# Side-chain swaps in a minibinder for AFG2 interacting ribosome maturation factor

The binder covers a surface of helices and connecting loops on AFG2 interacting ribosome maturation factor from Strigops habroptila. Hydrophobic side chains lie there alongside polar and positively charged ones. All structures and binding outcomes here are computed, not measured.

Target sequence: MAAALRAWAAAAARQDAAWRAALAGCAPPLGSLAGLAAQMRAARRLAWGASPLGAFGDLPERLWRKQRGAAEALMEQLGGRREELRAVRDAVGAAGAAVLRLYEERAAELGLEAVLRRGPRCPSLADALEGLQDVERYYRHLYLEIKLLLLHISCDSLADMEILPQSWEKILERYKGDVVQDTLLKVSLFVDNQRELCSSTGS

Starting binder, 83 residues: SNEERMESIEEGLDEAQEVLDDLEEEDPGNEEVLRAKQWVEDIKHVLGWVDPEDEDLIDEIEQAKDRMWEIVDEVEEAIEENS

Predicted structure:
Amino acid sequence: MAAALRAWAAAAARQDAAWRAALAGCAPPLGSLAGLAAQMRAARRLAWGASPLGAFGDLPERLWRKQRGAAEALMEQLGGRREELRAVRDAVGAAGAAVLRLYEERAAELGLEAVLRRGPRCPSLADALEGLQDVERYYRHLYLEIKLLLLHISCDSLADMEILPQSWEKILERYKGDVVQDTLLKVSLFVDNQRELCSSTGS
Amino acid sequence: SNEERMESIEEGLDEAQEVLDDLEEEDPGNEEVLRAKQWVEDIKHVLGWVDPEDEDLIDEIEQAKDRMWEIVDEVEEAIEENS
Repeated sequence: MAAALRAWAAAAARQDAAWRAALAGCAPPLGSLAGLAAQMRAARRLAWGASPLGAFGDLPERLWRKQRGAAEALMEQLGGRREELRAVRDAVGAAGAAVLRLYEERAAELGLEAVLRRGPRCPSLADALEGLQDVERYYRHLYLEIKLLLLHISCDSLADMEILPQSWEKILERYKGDVVQDTLLKVSLFVDNQRELCSSTGS
Repeated sequence: SNEERMESIEEGLDEAQEVLDDLEEEDPGNEEVLRAKQWVEDIKHVLGWVDPEDEDLIDEIEQAKDRMWEIVDEVEEAIEENS
């Protein structure tokens, strides 16, 4: 079990770094979309016919096409970030499932008392396995919220586009905890204690 | 070059804005001045979306800027006649 949990921790740390990088990559395009939405709303409020711009009858449509094209390019960038986030969710899910399958194969050998055993500063195997499930749930739920926000971006709702940075921050605030780092610590403490126990009995 | 034309258009609009700001101080709340200030902002907004290869659009925005200066001159003259 200790070797499997060590492998999970290495994979989870790599995936969490990729997750944080993909999240950081979302903020600039979301900010740009909000600014663009404000510009597109301003353009729709122009009194085209009354102003010096009114001499050019197809100018509003030409401007709108340029602005929409810029928005679609930003949405495509966000599509790439969304796929990176999905890959992290899937990889963490697969890594956790592999450890749980190994546990299921070993459960009878281990016995309930050993699985639940804690030390003063050492979590049990059960605590570590619960942590793996907490991390999987964390990425799954957060990815779903991000996916729903990003897939509903539309030039047909400029007011919603304008507040994208605020909507993004609300999602991140709901998931502000450090469940990934807490679980990495739990796994590390368990693995290090198992190494010490093996050294003591191997005299 | 088309980039130089676009810079010249923007400079002309910035100068028009300065004149309108001064006229607003002289005659606060003048509706013609406020309307002209909004039109300058609108033309600058559209200019921000113009690419140098869009020569027809550059020509049109240049004409809008020239018309804007005619309007600024008319508003300035009207305020002077009432002083």

Binder helices 2 and 3 and the loop between them face the target. Swaps are always in the binder, and each mutant is made from, and compared with, the best design so far.

## H45T and V46M

Expected effect on affinity, H45T with V46M: essentially none. In helix 2, threonine gives up the histidine's hydrogen bond to the backbone of target Q39. Methionine keeps the valine's packing on target W48 and L59 and also reaches target L63. Loss and gain may cancel, and neither swap is kept.

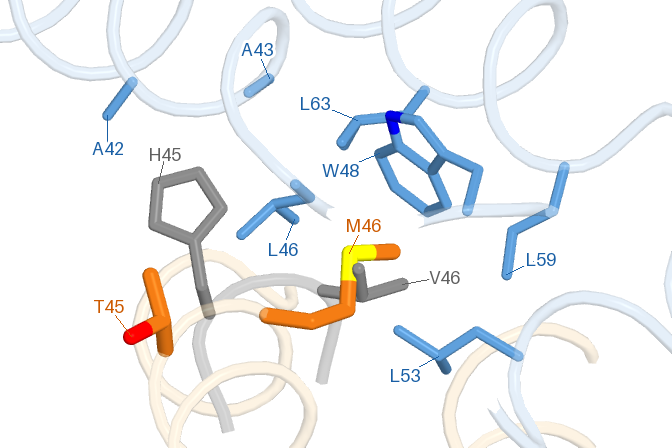
H45T and V46M near target W48, L59 and L63, with old side chains gray, new ones orange and target residues blue. These views use one predicted model apiece and draw its polar contacts as dashes; the discussion ignores those that don't recur across predictions.

## R67F

The way I read the prediction, R67F is a large loss for binding. The arginine in helix 3 packs on target P52, but with phenylalanine no reliable complex emerges. A rigid ring may fit poorly here, so arginine stays.

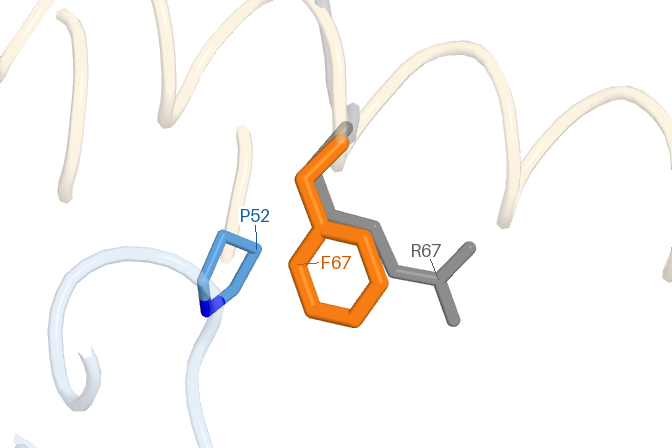
R67F beside target P52.

## M68Y

Predicted affinity for the M68Y variant goes down sharply. This helix 3 methionine only grazes target P52, yet the mutant finds no convincing placement and is dropped. So slight a contact does not explain the loss.

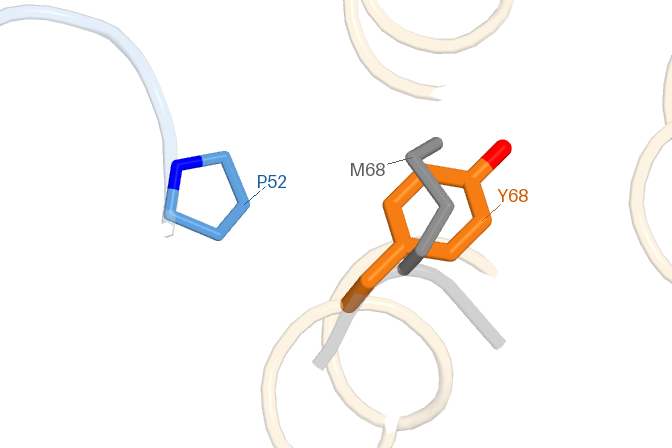
M68Y beside target P52.

## W39T

Predicted effect on affinity, W39T: detrimental. The helix 2 tryptophan spans target A50, S51 and P52, whereas threonine reaches only P52, a contact that binder I43 now loses. The small side chain probably covers too little surface, and tryptophan remains.

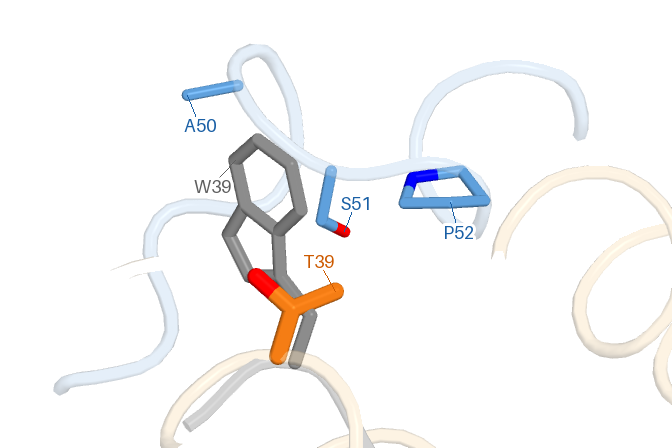
W39T near target A50, S51 and P52.

## L57Q and E60L

As modelled, L57Q with E60L is a major loss for binding. In helix 3, the leucine lightly brushes target L59, R62 and K66, while the glutamate packs on target F56 and forms a salt bridge with R62. The mutant has no dependable binding mode and is discarded. Either swap could be responsible.

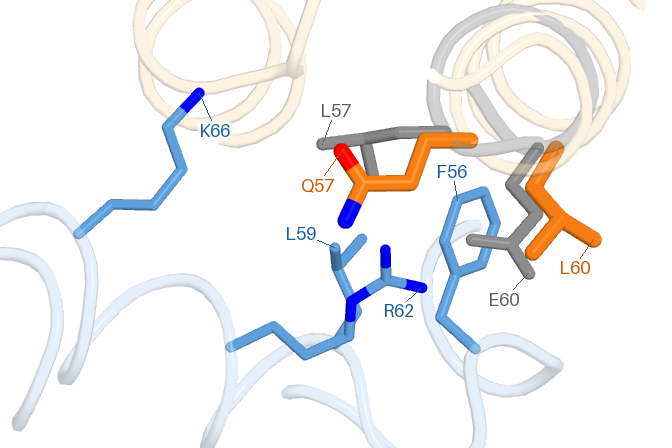
L57Q and E60L near target F56, L59, R62 and K66.

## A64L

Predicted affinity for the A64L variant falls steeply. The helix 3 alanine sits against target P52, and leucine yields no credible complex. There is probably little room beyond a methyl group, so alanine stays.

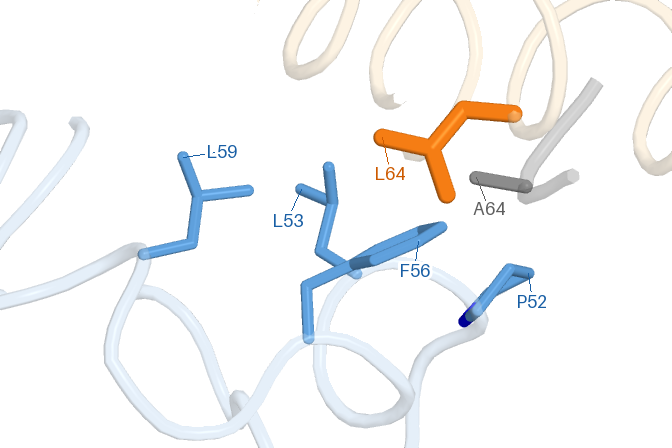
A64L near target P52, L53, F56 and L59.

## D51T and E60T

Computed effect on affinity, D51T with E60T: beneficial. The loop swap D51T gives up a salt bridge to target K66. At binder position 60, threonine keeps the contact with target F56, adds packing on L59 and R62, and replaces the salt bridge to R62 with a hydrogen bond. It also removes a negative charge near target D58.

Binder W49 shifts from target L36 onto A42, A43 and L46. Closer packing and less repulsion may outweigh the lost salt bridges, though neither swap can be credited alone. Both are carried forward.

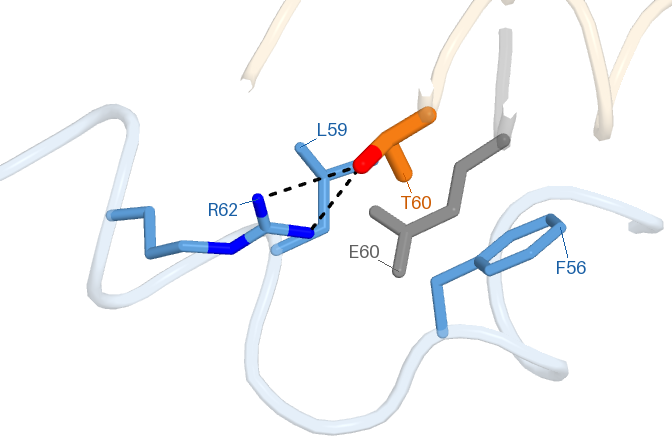
E60T near target F56, L59 and R62.

## D56E and L57Y

By my reading of the model, D56E with L57Y is a heavy loss for binding. In helix 3, glutamate preserves the salt bridge to target R62. Tyrosine keeps the leucine's packing on target R62 and K66, adding L59 and a hydrogen bond to the L63 backbone. However, binder W49 leaves target A42, A43 and L46, so the local gains may come at the cost of the wider fit. Neither swap is kept.

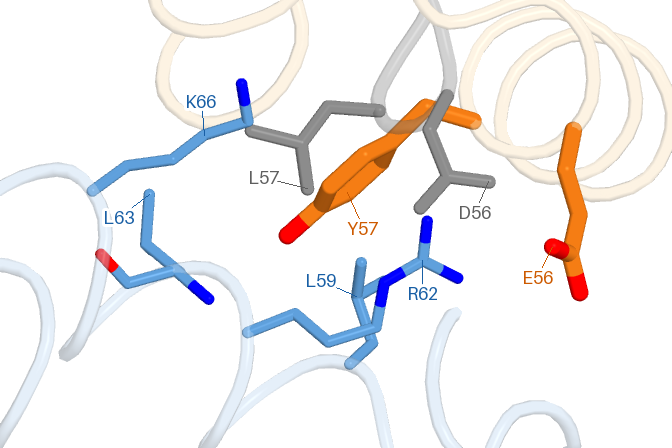
D56E and L57Y near target L59, R62, L63 and K66.

## T60R and M68W

Predicted affinity for the T60R and M68W variant goes far down. No trustworthy complex forms, and the pair is dropped. Arginine puts a positive charge where threonine bonds to target R62, and tryptophan adds bulk where methionine now rests on target P52. Either could be disruptive.

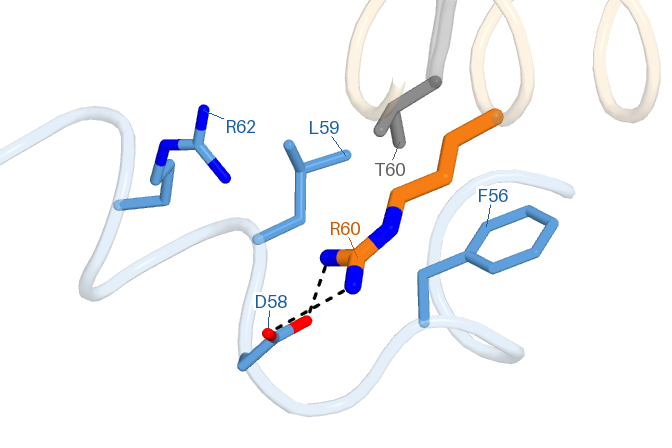
T60R near target F56, D58, L59 and R62.

## W39F

Expected effect on affinity, W39F: little or none. Phenylalanine loses target A50 and S51 but holds P52 and gains L53, while binder D42 picks up a hydrogen bond to target S51. Given the threonine result, a sizeable ring seems to matter more than which ring it is. Tryptophan is retained.

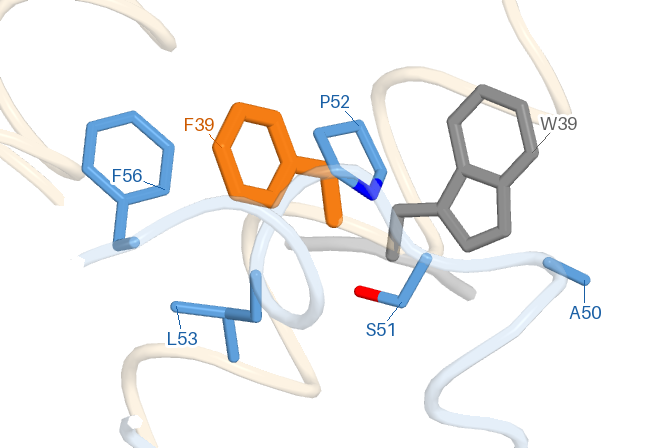
W39F near target A50, S51, P52 and L53.

## M68R

In the prediction, M68R is a large loss for binding. Methionine packs on target P52, while the arginine mutant cannot be placed with confidence and is set aside. Together with the tyrosine result, this suggests a need for a flexible, nonpolar side chain.

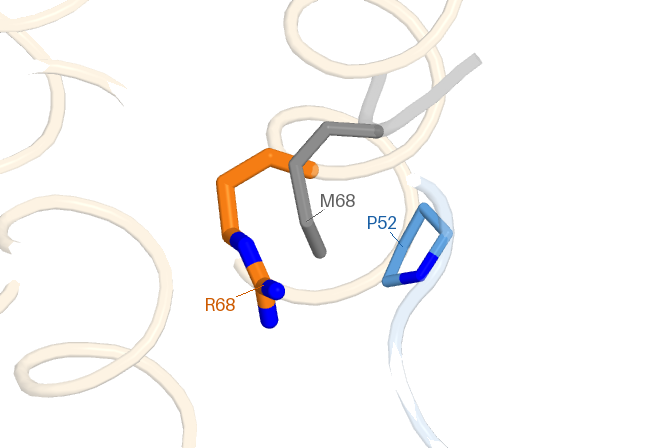
M68R beside target P52.

## L57K

Predicted affinity for the L57K variant drops sharply. Leucine lies against target R62 and K66, presumably along their hydrocarbon stems. Lysine gives no reliable complex, perhaps because it brings a positive charge to a positive patch. Leucine stays.

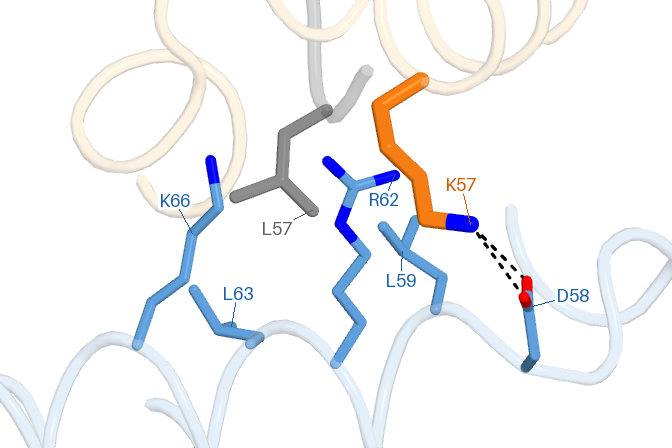
L57K near target L59, R62 and K66.

## L57Y and T60A

Modelled effect on affinity, L57Y with T60A: strongly detrimental. Tyrosine again adds target L59, but alanine keeps only target F56, losing L59 and the hydrogen bond to R62. Binder W49 again leaves target A42, A43 and L46. Tyrosine is the common suspect, although it is never tested alone. The pair is dropped.

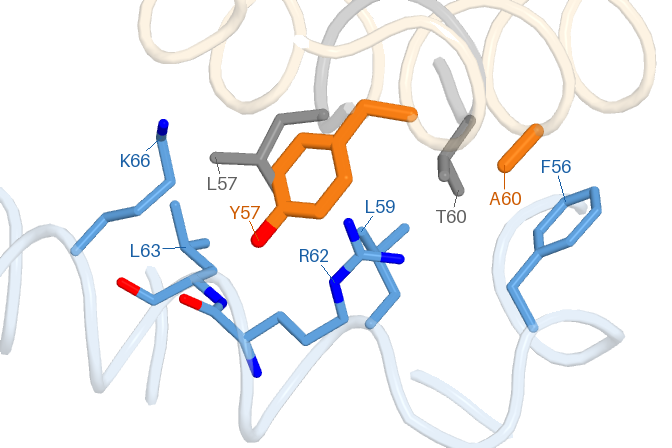
L57Y and T60A near target F56, L59, R62 and K66.

## D54E

As I read the model, D54E is a loss for binding. The loop aspartate packs on target K66 and forms a salt bridge with it. The longer glutamate bridges to both K66 and R62, but binder W49 loses target Q39, A42 and A43. The added reach may displace the binder, so aspartate stays.

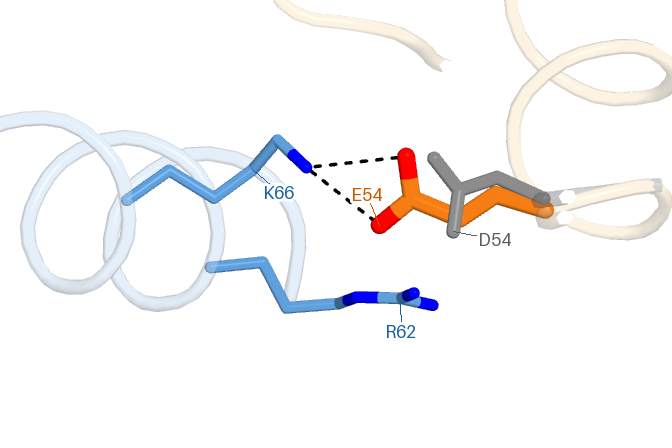
D54E near target R62 and K66, with the old binder overlaid on the new pose.

## R67I

Predicted affinity for the R67I variant goes up. Isoleucine keeps the arginine's contact with target P52 and adds F56, which binder A64 no longer touches. Since phenylalanine fares badly here, hydrophobicity alone seems insufficient, and a compact, branched shape probably suits this spot. The swap is carried forward.

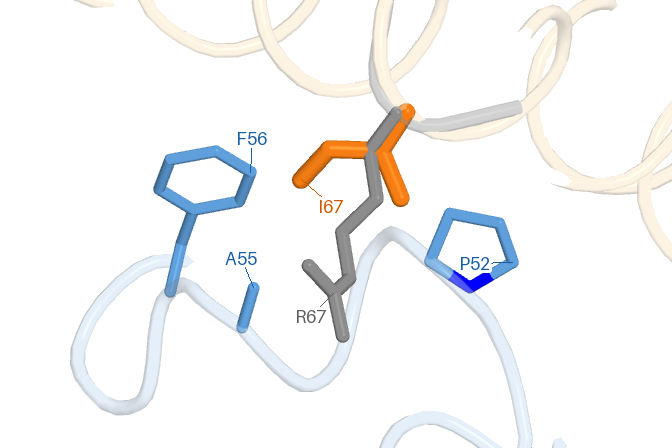
R67I near target P52, A55 and F56.

## D54T and T60I

Predicted effect on affinity, D54T with T60I: severely detrimental. One swap removes the charge that pairs with target K66, and the other removes the hydroxyl that bonds to target R62. No convincing complex remains to separate their effects, and neither is kept.

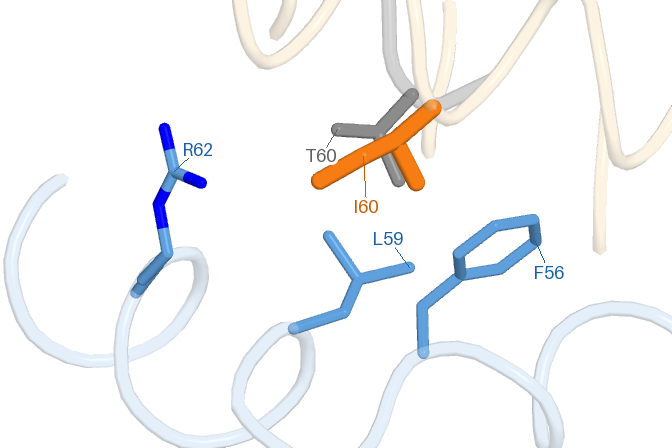
T60I near target F56, L59 and R62.

## W49V and Q63W

Judging by the prediction, W49V with Q63W is a large loss for binding. The helix 2 tryptophan covers target Q39, A42, A43, L46 and L63, a span valine is unlikely to match. In helix 3, a bulky ring replaces the glutamine resting on target F56. Either change might explain why no dependable complex appears, and both are discarded.

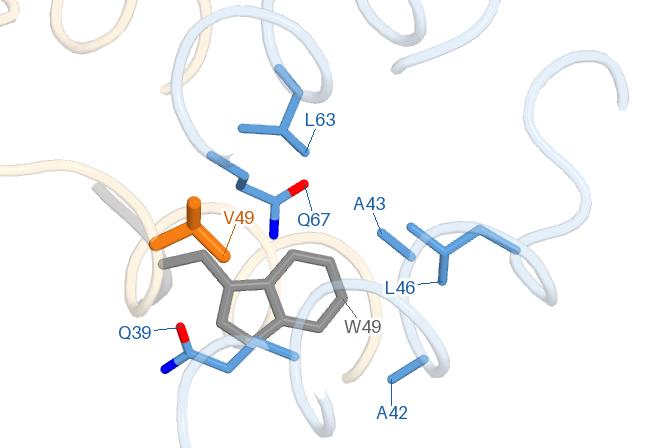
W49V near target Q39, A42, A43, L46 and L63.

## What this target wants from a binder

The best design overall carries D51T, E60T and R67I. Its interface is modelled with confidence, and its predicted binding is far better than that of the start.

Final sequence: SNEERMESIEEGLDEAQEVLDDLEEEDPGNEEVLRAKQWVEDIKHVLGWVTPEDEDLIDTIEQAKDIMWEIVDEVEEAIEENS

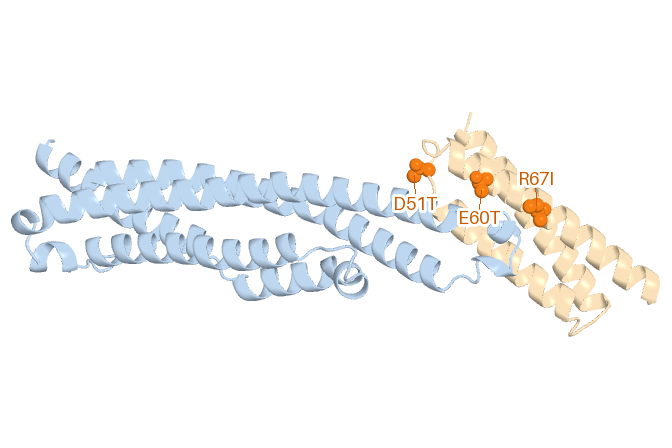
The final complex, with the target pale blue, the binder pale orange and side chains that differ from the start as orange spheres.

The predictions favor close nonpolar packing around target P52 and F56. On the binder, that means an aromatic ring at 39, a small alanine at 64, isoleucine at 67 and methionine at 68, with I43 and I71 also meeting the proline. Binder W49 covers the neighboring patch around target A42, A43 and L46, though it is never swapped alone.

Toward target R62 and K66, the predictions favor a short acidic side chain at binder position 54 and leucine at 57. Threonine at 60 offers both packing and a hydrogen bond, although its evidence comes only from paired swaps.

The predictions argue against extra bulk at binder position 64, aromatic rings at 67 or 68, positive charge at 57 or 68, and a small side chain at 39. An added salt bridge or hydrogen bond is no guarantee of better predicted binding, particularly when binder W49 shifts off its patch.